User: Which surface does this minibinder cover on its target, an arrestin-like N-terminal domain-containing protein from Caenorhabditis?

Target: MVKPDVYIFFNKSHYYPGETVKGYVLVEFEKDTRAKSLKIGWGGLLSRRCGRGEVKTSINELPLKETAVWEAENNWNKIPAGEYEYPFRFKLASTAPPTFWTRPCDIQYQVIVKLEKPLWIFNTTHKKEFKVLKGLRLSVETDESETESERCPNAPPRYDEIDGCSVREPLPPNYEP

Starting binder: NSRRERLLRWIEFMNEQLQAVEELIEDVKSKGDLSEDDRREIRMLRRMYRIFMMMYRMLVRMLRQ

This is the structural model for those sequences.
Amino acid sequence: MVKPDVYIFFNKSHYYPGETVKGYVLVEFEKDTRAKSLKIGWGGLLSRRCGRGEVKTSINELPLKETAVWEAENNWNKIPAGEYEYPFRFKLASTAPPTFWTRPCDIQYQVIVKLEKPLWIFNTTHKKEFKVLKGLRLSVETDESETESERCPNAPPRYDEIDGCSVREPLPPNYEP
Amino acid sequence: NSRRERLLRWIEFMNEQLQAVEELIEDVKSKGDLSEDDRREIRMLRRMYRIFMMMYRMLVRMLRQ
């Protein structure tokens, strides 16, 4: 069983909230391949490390959006061996949180490519992360108020006690303590 | 009866997989002269069929219990 080579390319090394992420997917099939669909999606993964009791849990709380690039009308299409390019673009919300967070919360953004095969056991998933940096202050909000407690429980303890909350971020919608 | 509904969905899914295996075998055979790679693929597909059939029968038995 030969897996296809799938590569994900972005047009920039990093992005800011509100920006359009652009790139393309390169799929290389070494042999004629049967496939049901190719889907490209993107999303953020919110992870929380809960170290209490030695248990750490990553929690995925951001929904992943997917768009079918193509789907076979019947059971599958036979795709000739070769290289195929599929462009993608999507806009980041102006409120998108940055990739880098202090403990205990991490946010990572990724593009996901799913290749569906006639038998589900041969489906493949390909992922590549991209970075979202803290954006320029073009809004009236300032970055001096940094509190993440409503979305990240418990700033890391520590010290001598420097508060772990240092940046006020645009909120994901609709949470209140 | 959400357990029954889940079992019925899995049974339908496995039936679809069994049908897909049969179609794949026929597609490989439709080439005419079969290479050794083609014969190897058919053998693999026949093994998959047996495994999926065992899973299908197990699910049906679970539904009827």

Model: Its two helices cover the target's hydrophobic stretch of Pro118, Leu119, Trp120, Ile121 and Phe122, along with Asn75, Trp76 and Arg34. All structures and binding effects here are computed, not measured. Each mutant is compared with the incumbent, the best design so far, and swapped residues always belong to the binder.

User: In helix 2, Met48 rests on the target's Ile121 and Phe52 on its Trp120, while Arg64 has no lasting contact. Is Met48Ala/Phe52Ala/Arg64Asn neutral for binding?

Model: No, it's predicted to be detrimental. Ala48 only grazes the target's Leu119, and neither Ala52 nor Asn64 holds a contact. Lost hydrophobic cover may explain it, though no single swap can be blamed.

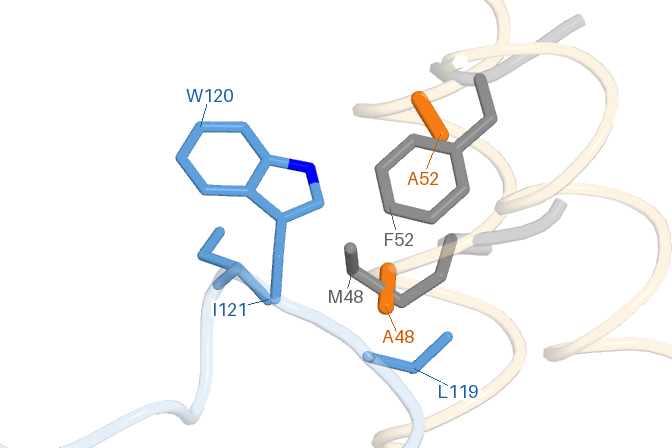
Phe52Ala and Met48Ala near Leu119, Trp120 and Ile121, with old side chains gray, new ones orange and target residues blue. Dashes in these pictures mark polar contacts in a single prediction; the description keeps to bonds found in a majority of the models.

User: Phe13, in helix 1, lies against the target's Trp120. Would Phe13Ile leave binding unaffected?

Model: No, predicted binding drops. Ile13 hardly reaches Trp120, and the binder's Phe52 loses it too. A branched side chain probably covers the indole less well than a flat ring.

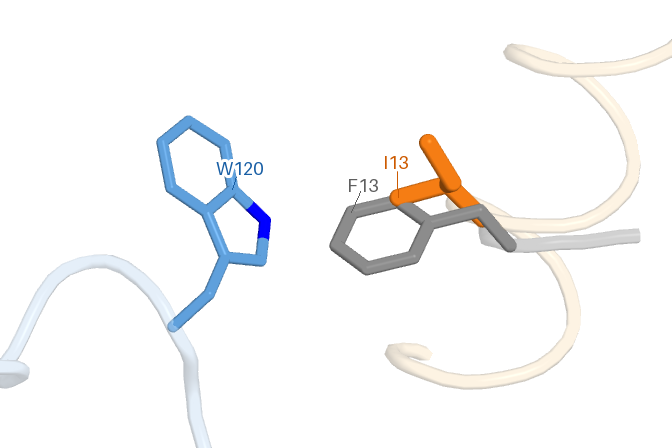
Phe13Ile beside the target's Trp120.

User: Besides Phe13 on Trp120, the binder's Glu23 hydrogen-bonds to Asn75 and touches Trp76, and its Leu45 brushes Leu119. Suppose Phe13Tyr/Glu23Asp/Leu45Lys were present. Would the binder be poorer?

Model: Yes, much poorer in the prediction, with no reliable placement on the target. A lysine charge near hydrophobic Leu119 could be costly, but the three effects can't be separated.

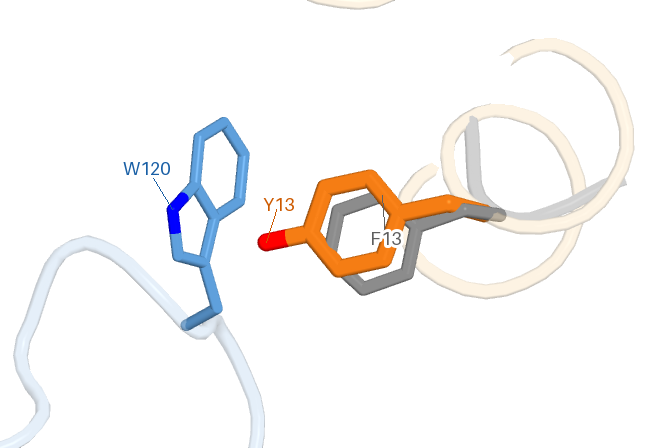
Phe13Tyr by the target's Trp120, with the mutant laid onto the earlier design's pose.

User: Val21, in helix 1, sits on the target's Leu119. Is Val21Tyr expected to increase affinity?

Model: No, a large decrease is expected, and no convincing complex emerges. Tyrosine is probably too bulky for the space against Leu119.

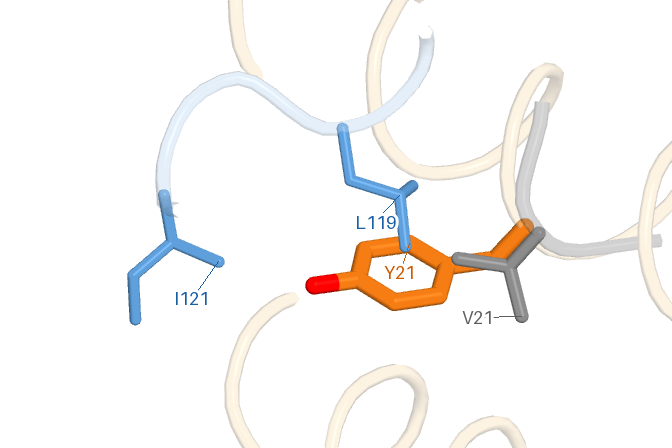
Val21Tyr near the target's Leu119 and Ile121.

User: Met44, in helix 2, touches the target's Phe122. How does Met44Phe bind compared with the incumbent?

Model: About as well, by prediction, so Met44 stays. The ring keeps Phe122 and adds the target's Met1, suggesting that either large hydrophobic side chain serves here.

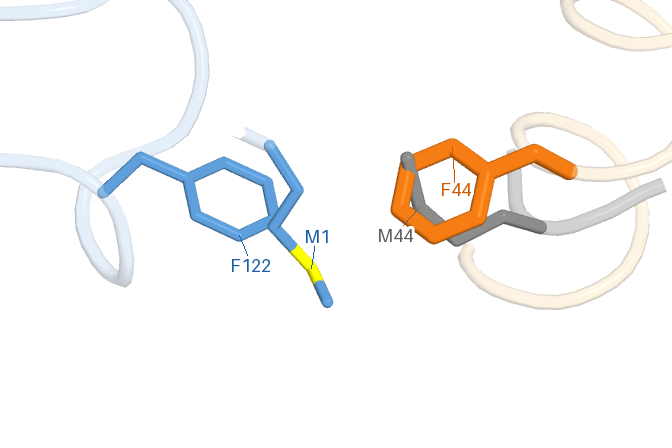
Met44Phe with the target's Met1 and Phe122.

User: Back at Phe13 and its contact with the target's Trp120, does Phe13Ser favor or disfavor binding?

Model: It disfavors predicted binding. Ser13 hydrogen-bonds to Trp120, but the binder's Phe52 again loses that residue. A small polar group apparently can't replace broad ring contact.

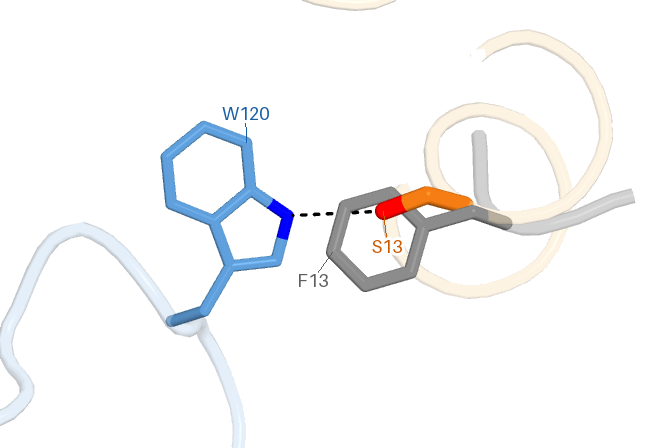
Phe13Ser next to the target's Trp120.

User: In helix 1, Val21 meets the target's Leu119, Glu23 its Asn75 and Trp76, and Leu24 its Arg34, Trp76, Pro118 and Leu119. Is Val21Ala/Glu23Leu/Leu24Val a neutral change?

Model: No, it's predicted to be beneficial, and this mutant becomes the incumbent. Ala21 keeps Leu119, Leu23 lies on Trp76 without the Asn75 hydrogen bond, and Val24 keeps all but Leu119. Smaller side chains may let the helix settle, and leucine may suit Trp76 better than a carboxylate, but the credit is shared.

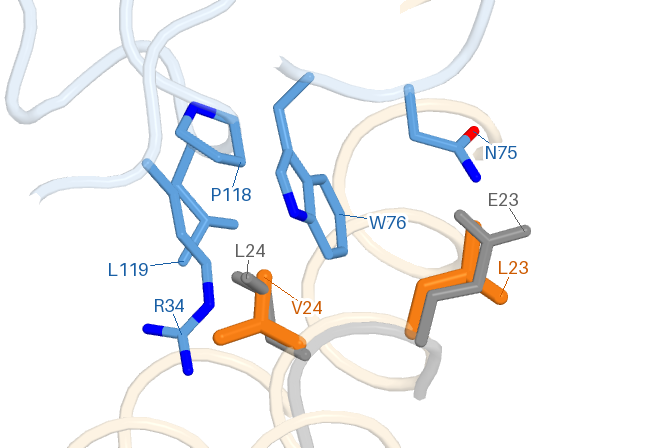
Leu24Val and Glu23Leu among the target's Arg34, Asn75, Trp76, Pro118 and Leu119.

User: Val24 now touches the target's Arg34, Trp76 and Pro118, while the binder's Arg9 and Arg40 make no stable contact. Would Arg9Ala/Val24Leu/Arg40Glu leave binding unaffected?

Model: Yes, essentially unaffected in the prediction, so the incumbent stands. Leu24 trades Arg34 for Leu119, and Ala9 and Glu40 stay uninvolved. Position 24 seems to accept either aliphatic residue.

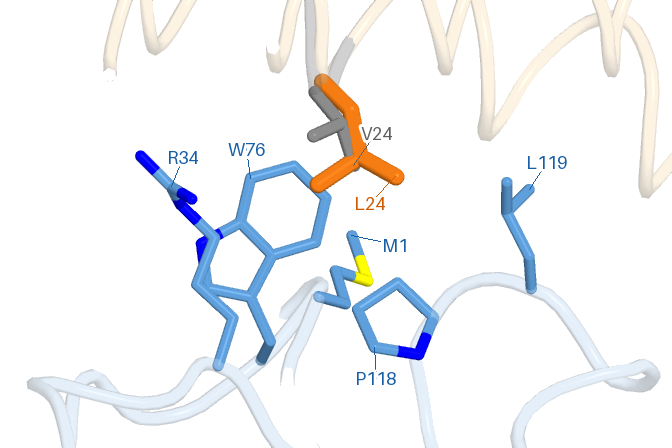
Val24Leu with the target's Met1, Arg34, Trp76, Pro118 and Leu119.

User: Ala20, in helix 1, just skims the target's Pro118 and Leu119. Would Ala20Ile make a poorer binder?

Model: No, it's modelled as about as good, and isn't kept. Ile20 presses on both residues, but the binder's Val24 loses Pro118, which may offset the gain.

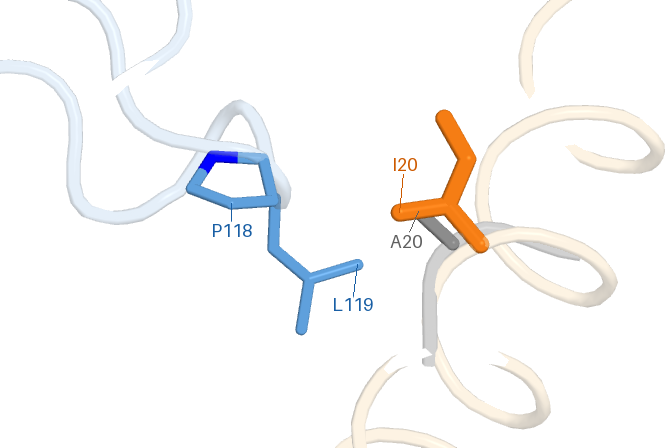
Ala20Ile facing the target's Pro118 and Leu119.

User: Leu23 lies on the target's Trp76. Is Leu23Val expected to raise affinity?

Model: No, a decrease is expected. Val23 still touches Trp76, so the contacts don't explain it. Valine's shorter reach or weaker helix preference might.

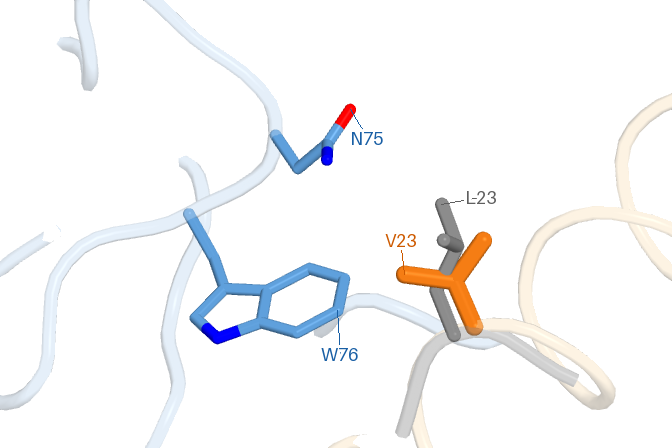
Leu23Val near the target's Asn75 and Trp76.

User: Met48 rests on the target's Ile121. How does Met48Ala alone compare with the incumbent?

Model: It's predicted to bind more tightly and takes over as incumbent. Ala48 only lightly touches Leu119, Ile121 and Phe122, so perhaps removing bulk lets helix 2 sit better. The earlier loss with Met48Ala may thus reflect its companion swaps or the different background.

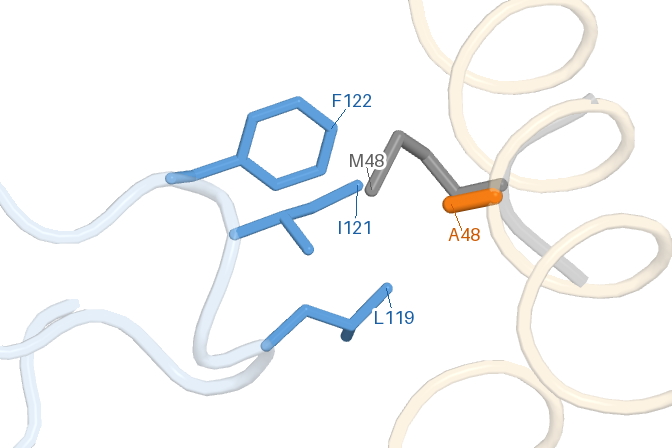
Met48Ala by the target's Leu119, Ile121 and Phe122, with the old binder laid onto the new pose.

User: Ala48 has those light contacts, Phe13 covers the target's Trp120, and Arg9 remains free. Does Arg9Tyr/Phe13Ile/Ala48Asp favor or disfavor binding?

Model: It strongly disfavors predicted binding, leaving no trustworthy pose. Phe13Ile is already unfavorable alone in the starting design, and Asp48 would put a charge against a hydrophobic patch, so both may contribute.

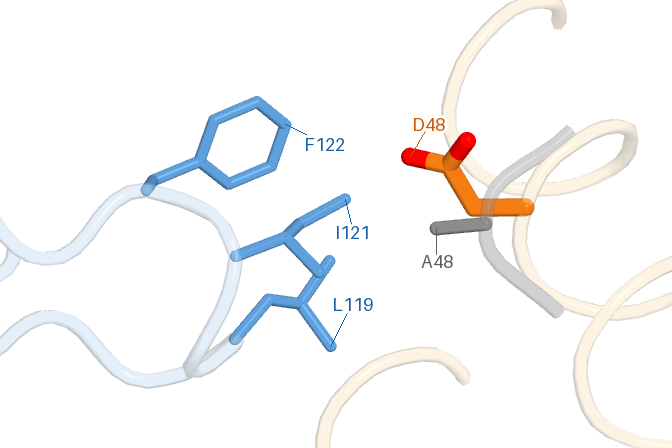
Ala48Asp facing the target's Leu119, Ile121 and Phe122.

User: In helix 1, Gln17 lies on the target's Trp120 and hydrogen-bonds to its backbone. Ala20 skims Pro118 and Leu119, and Asp27 touches Trp76 and forms salt bridges with Arg34 and Lys78. Is Gln17Ile/Ala20Ile/Asp27Trp neutral?

Model: No, it's predicted to be severely detrimental, with no dependable binding arrangement. Ala20Ile alone is tolerated in an earlier incumbent, so suspicion falls on the other swaps, whose side chains can't make that hydrogen bond or those salt bridges.

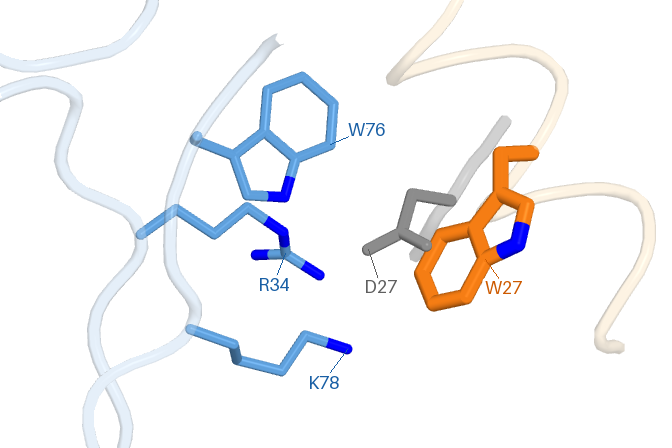
Asp27Trp near the target's Arg34, Trp76 and Lys78, with the mutant laid onto the earlier design's pose.

User: Arg9 is still free, Ala20 still skims the target's Pro118 and Leu119, and Leu45 now rests on Leu119. Would Arg9Leu/Ala20Val/Leu45Val leave binding unaffected?

Model: No, predicted binding rises, making this the incumbent. Val20 sits against Pro118 and Leu119, Val45 keeps Leu119, and Leu9 stays off the target. The binder's Val24 loses Pro118, but its Trp10 and Met14 gain Trp120. Fuller enclosure of that tryptophan may help, though no one swap can claim it.

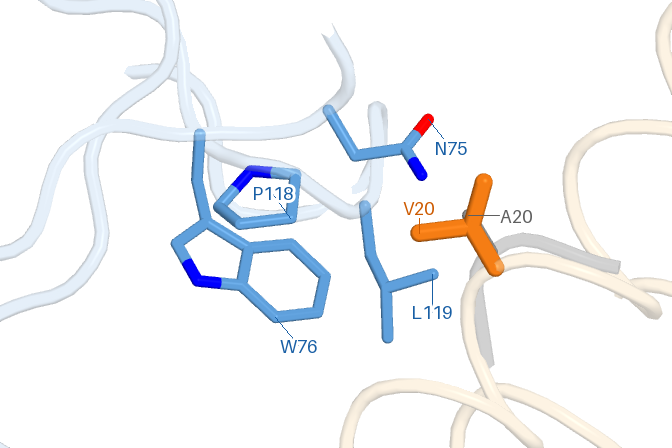
Ala20Val among the target's Asn75, Trp76, Pro118 and Leu119.

User: With Val20 on the target's Pro118 and Leu119, would Val20Met make a poorer binder?

Model: No, the prediction is about as good as before, and Val20 stays. Met20 also reaches the target's Asn75 and Trp76, so there seems to be room here but little reward for filling it.

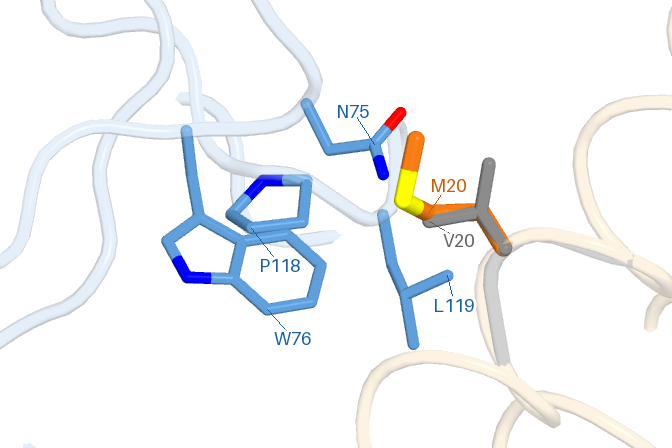
Val20Met with the target's Asn75, Trp76, Pro118 and Leu119, the old binder laid onto the new pose.

User: Phe52 now lies against the target's Leu119 and Ile121. Is Phe52Leu expected to increase affinity?

Model: No, little change is expected, and Phe52 stays. Leu52 merely brushes Leu119 and Trp120, and the binder's Val45 loses Leu119. The ring seems dispensable in this background, despite the thinner contact.

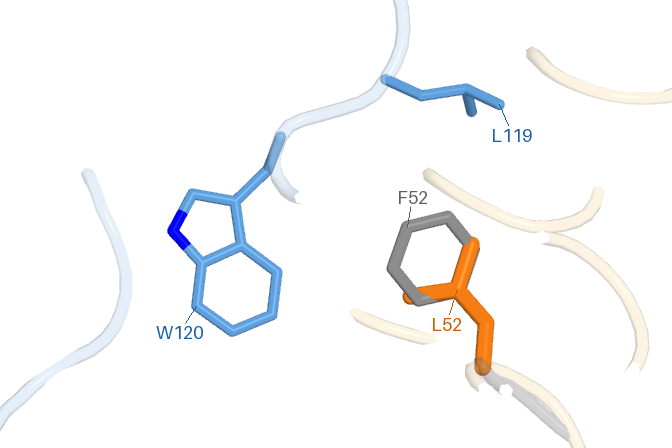
Phe52Leu near the target's Leu119 and Trp120, with the old binder laid onto the new pose.

User: Val20 covers the target's Pro118 and Leu119, Glu41 forms a salt bridge with its Arg34, and Ala48 now rests on its Phe122. How does Val20Ala/Glu41Lys/Ala48Glu compare with the incumbent?

Model: It's predicted to bind far more weakly, without a credible pose. Ala20 is workable in earlier incumbents, so the charges are likelier causes: Lys41 could repel Arg34, and Glu48 would face hydrophobic surface.

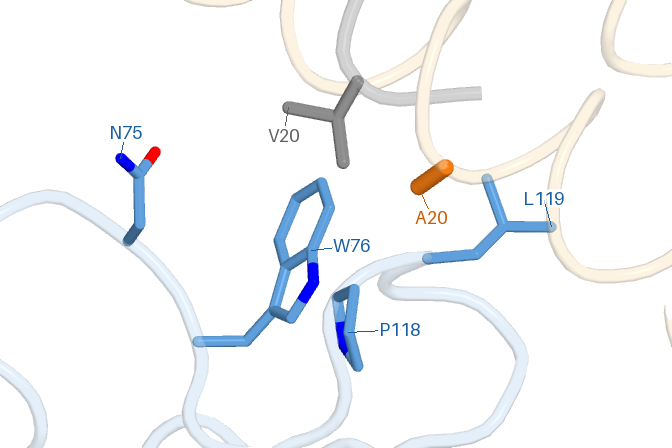
Val20Ala by the target's Asn75, Trp76, Pro118 and Leu119.

User: Which design comes out best overall?

Model: The one carrying Arg9Leu/Ala20Val/Val21Ala/Glu23Leu/Leu24Val/Leu45Val/Met48Ala, whose predicted binding is far better than the start's, with a confidently modelled interface.

Final binder: NSRRERLLLWIEFMNEQLQVAELVIEDVKSKGDLSEDDRREIRMVRRAYRIFMMMYRMLVRMLRQ

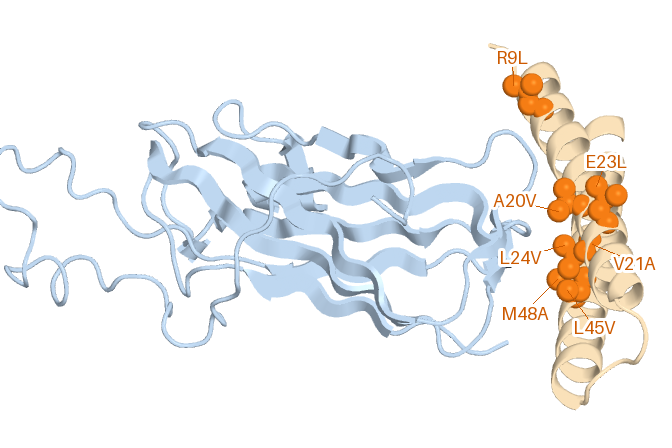
The final complex, with the target pale blue, the binder pale orange and side chains that differ from the start as orange spheres.

User: What does this target want from a binder?

Model: The predictions favor a close hydrophobic fit with a few polar anchors. Around the target's Trp120, they favor the binder's Phe13 over isoleucine or serine, supported by Trp10, Met14, Met55 and the backbone hydrogen bond from Gln17. Against the target's Pro118 to Phe122, they favor small residues at binder positions 21 and 48 and modest aliphatic ones at 20 and 45, while 44 and 52 accept more than one large hydrophobic side chain.

On the target's Trp76, leucine is preferred to valine at binder position 23, with either acceptable at 24. The binder's Asp27 and Glu41 pair with the target's Arg34, and Asp27 also with Lys78.

The clearest thing to avoid is tyrosine-sized bulk at binder position 21. Charges at 45 or 48, and loss of Gln17, Asp27 or Glu41, also look risky, though that evidence comes only from combined swaps.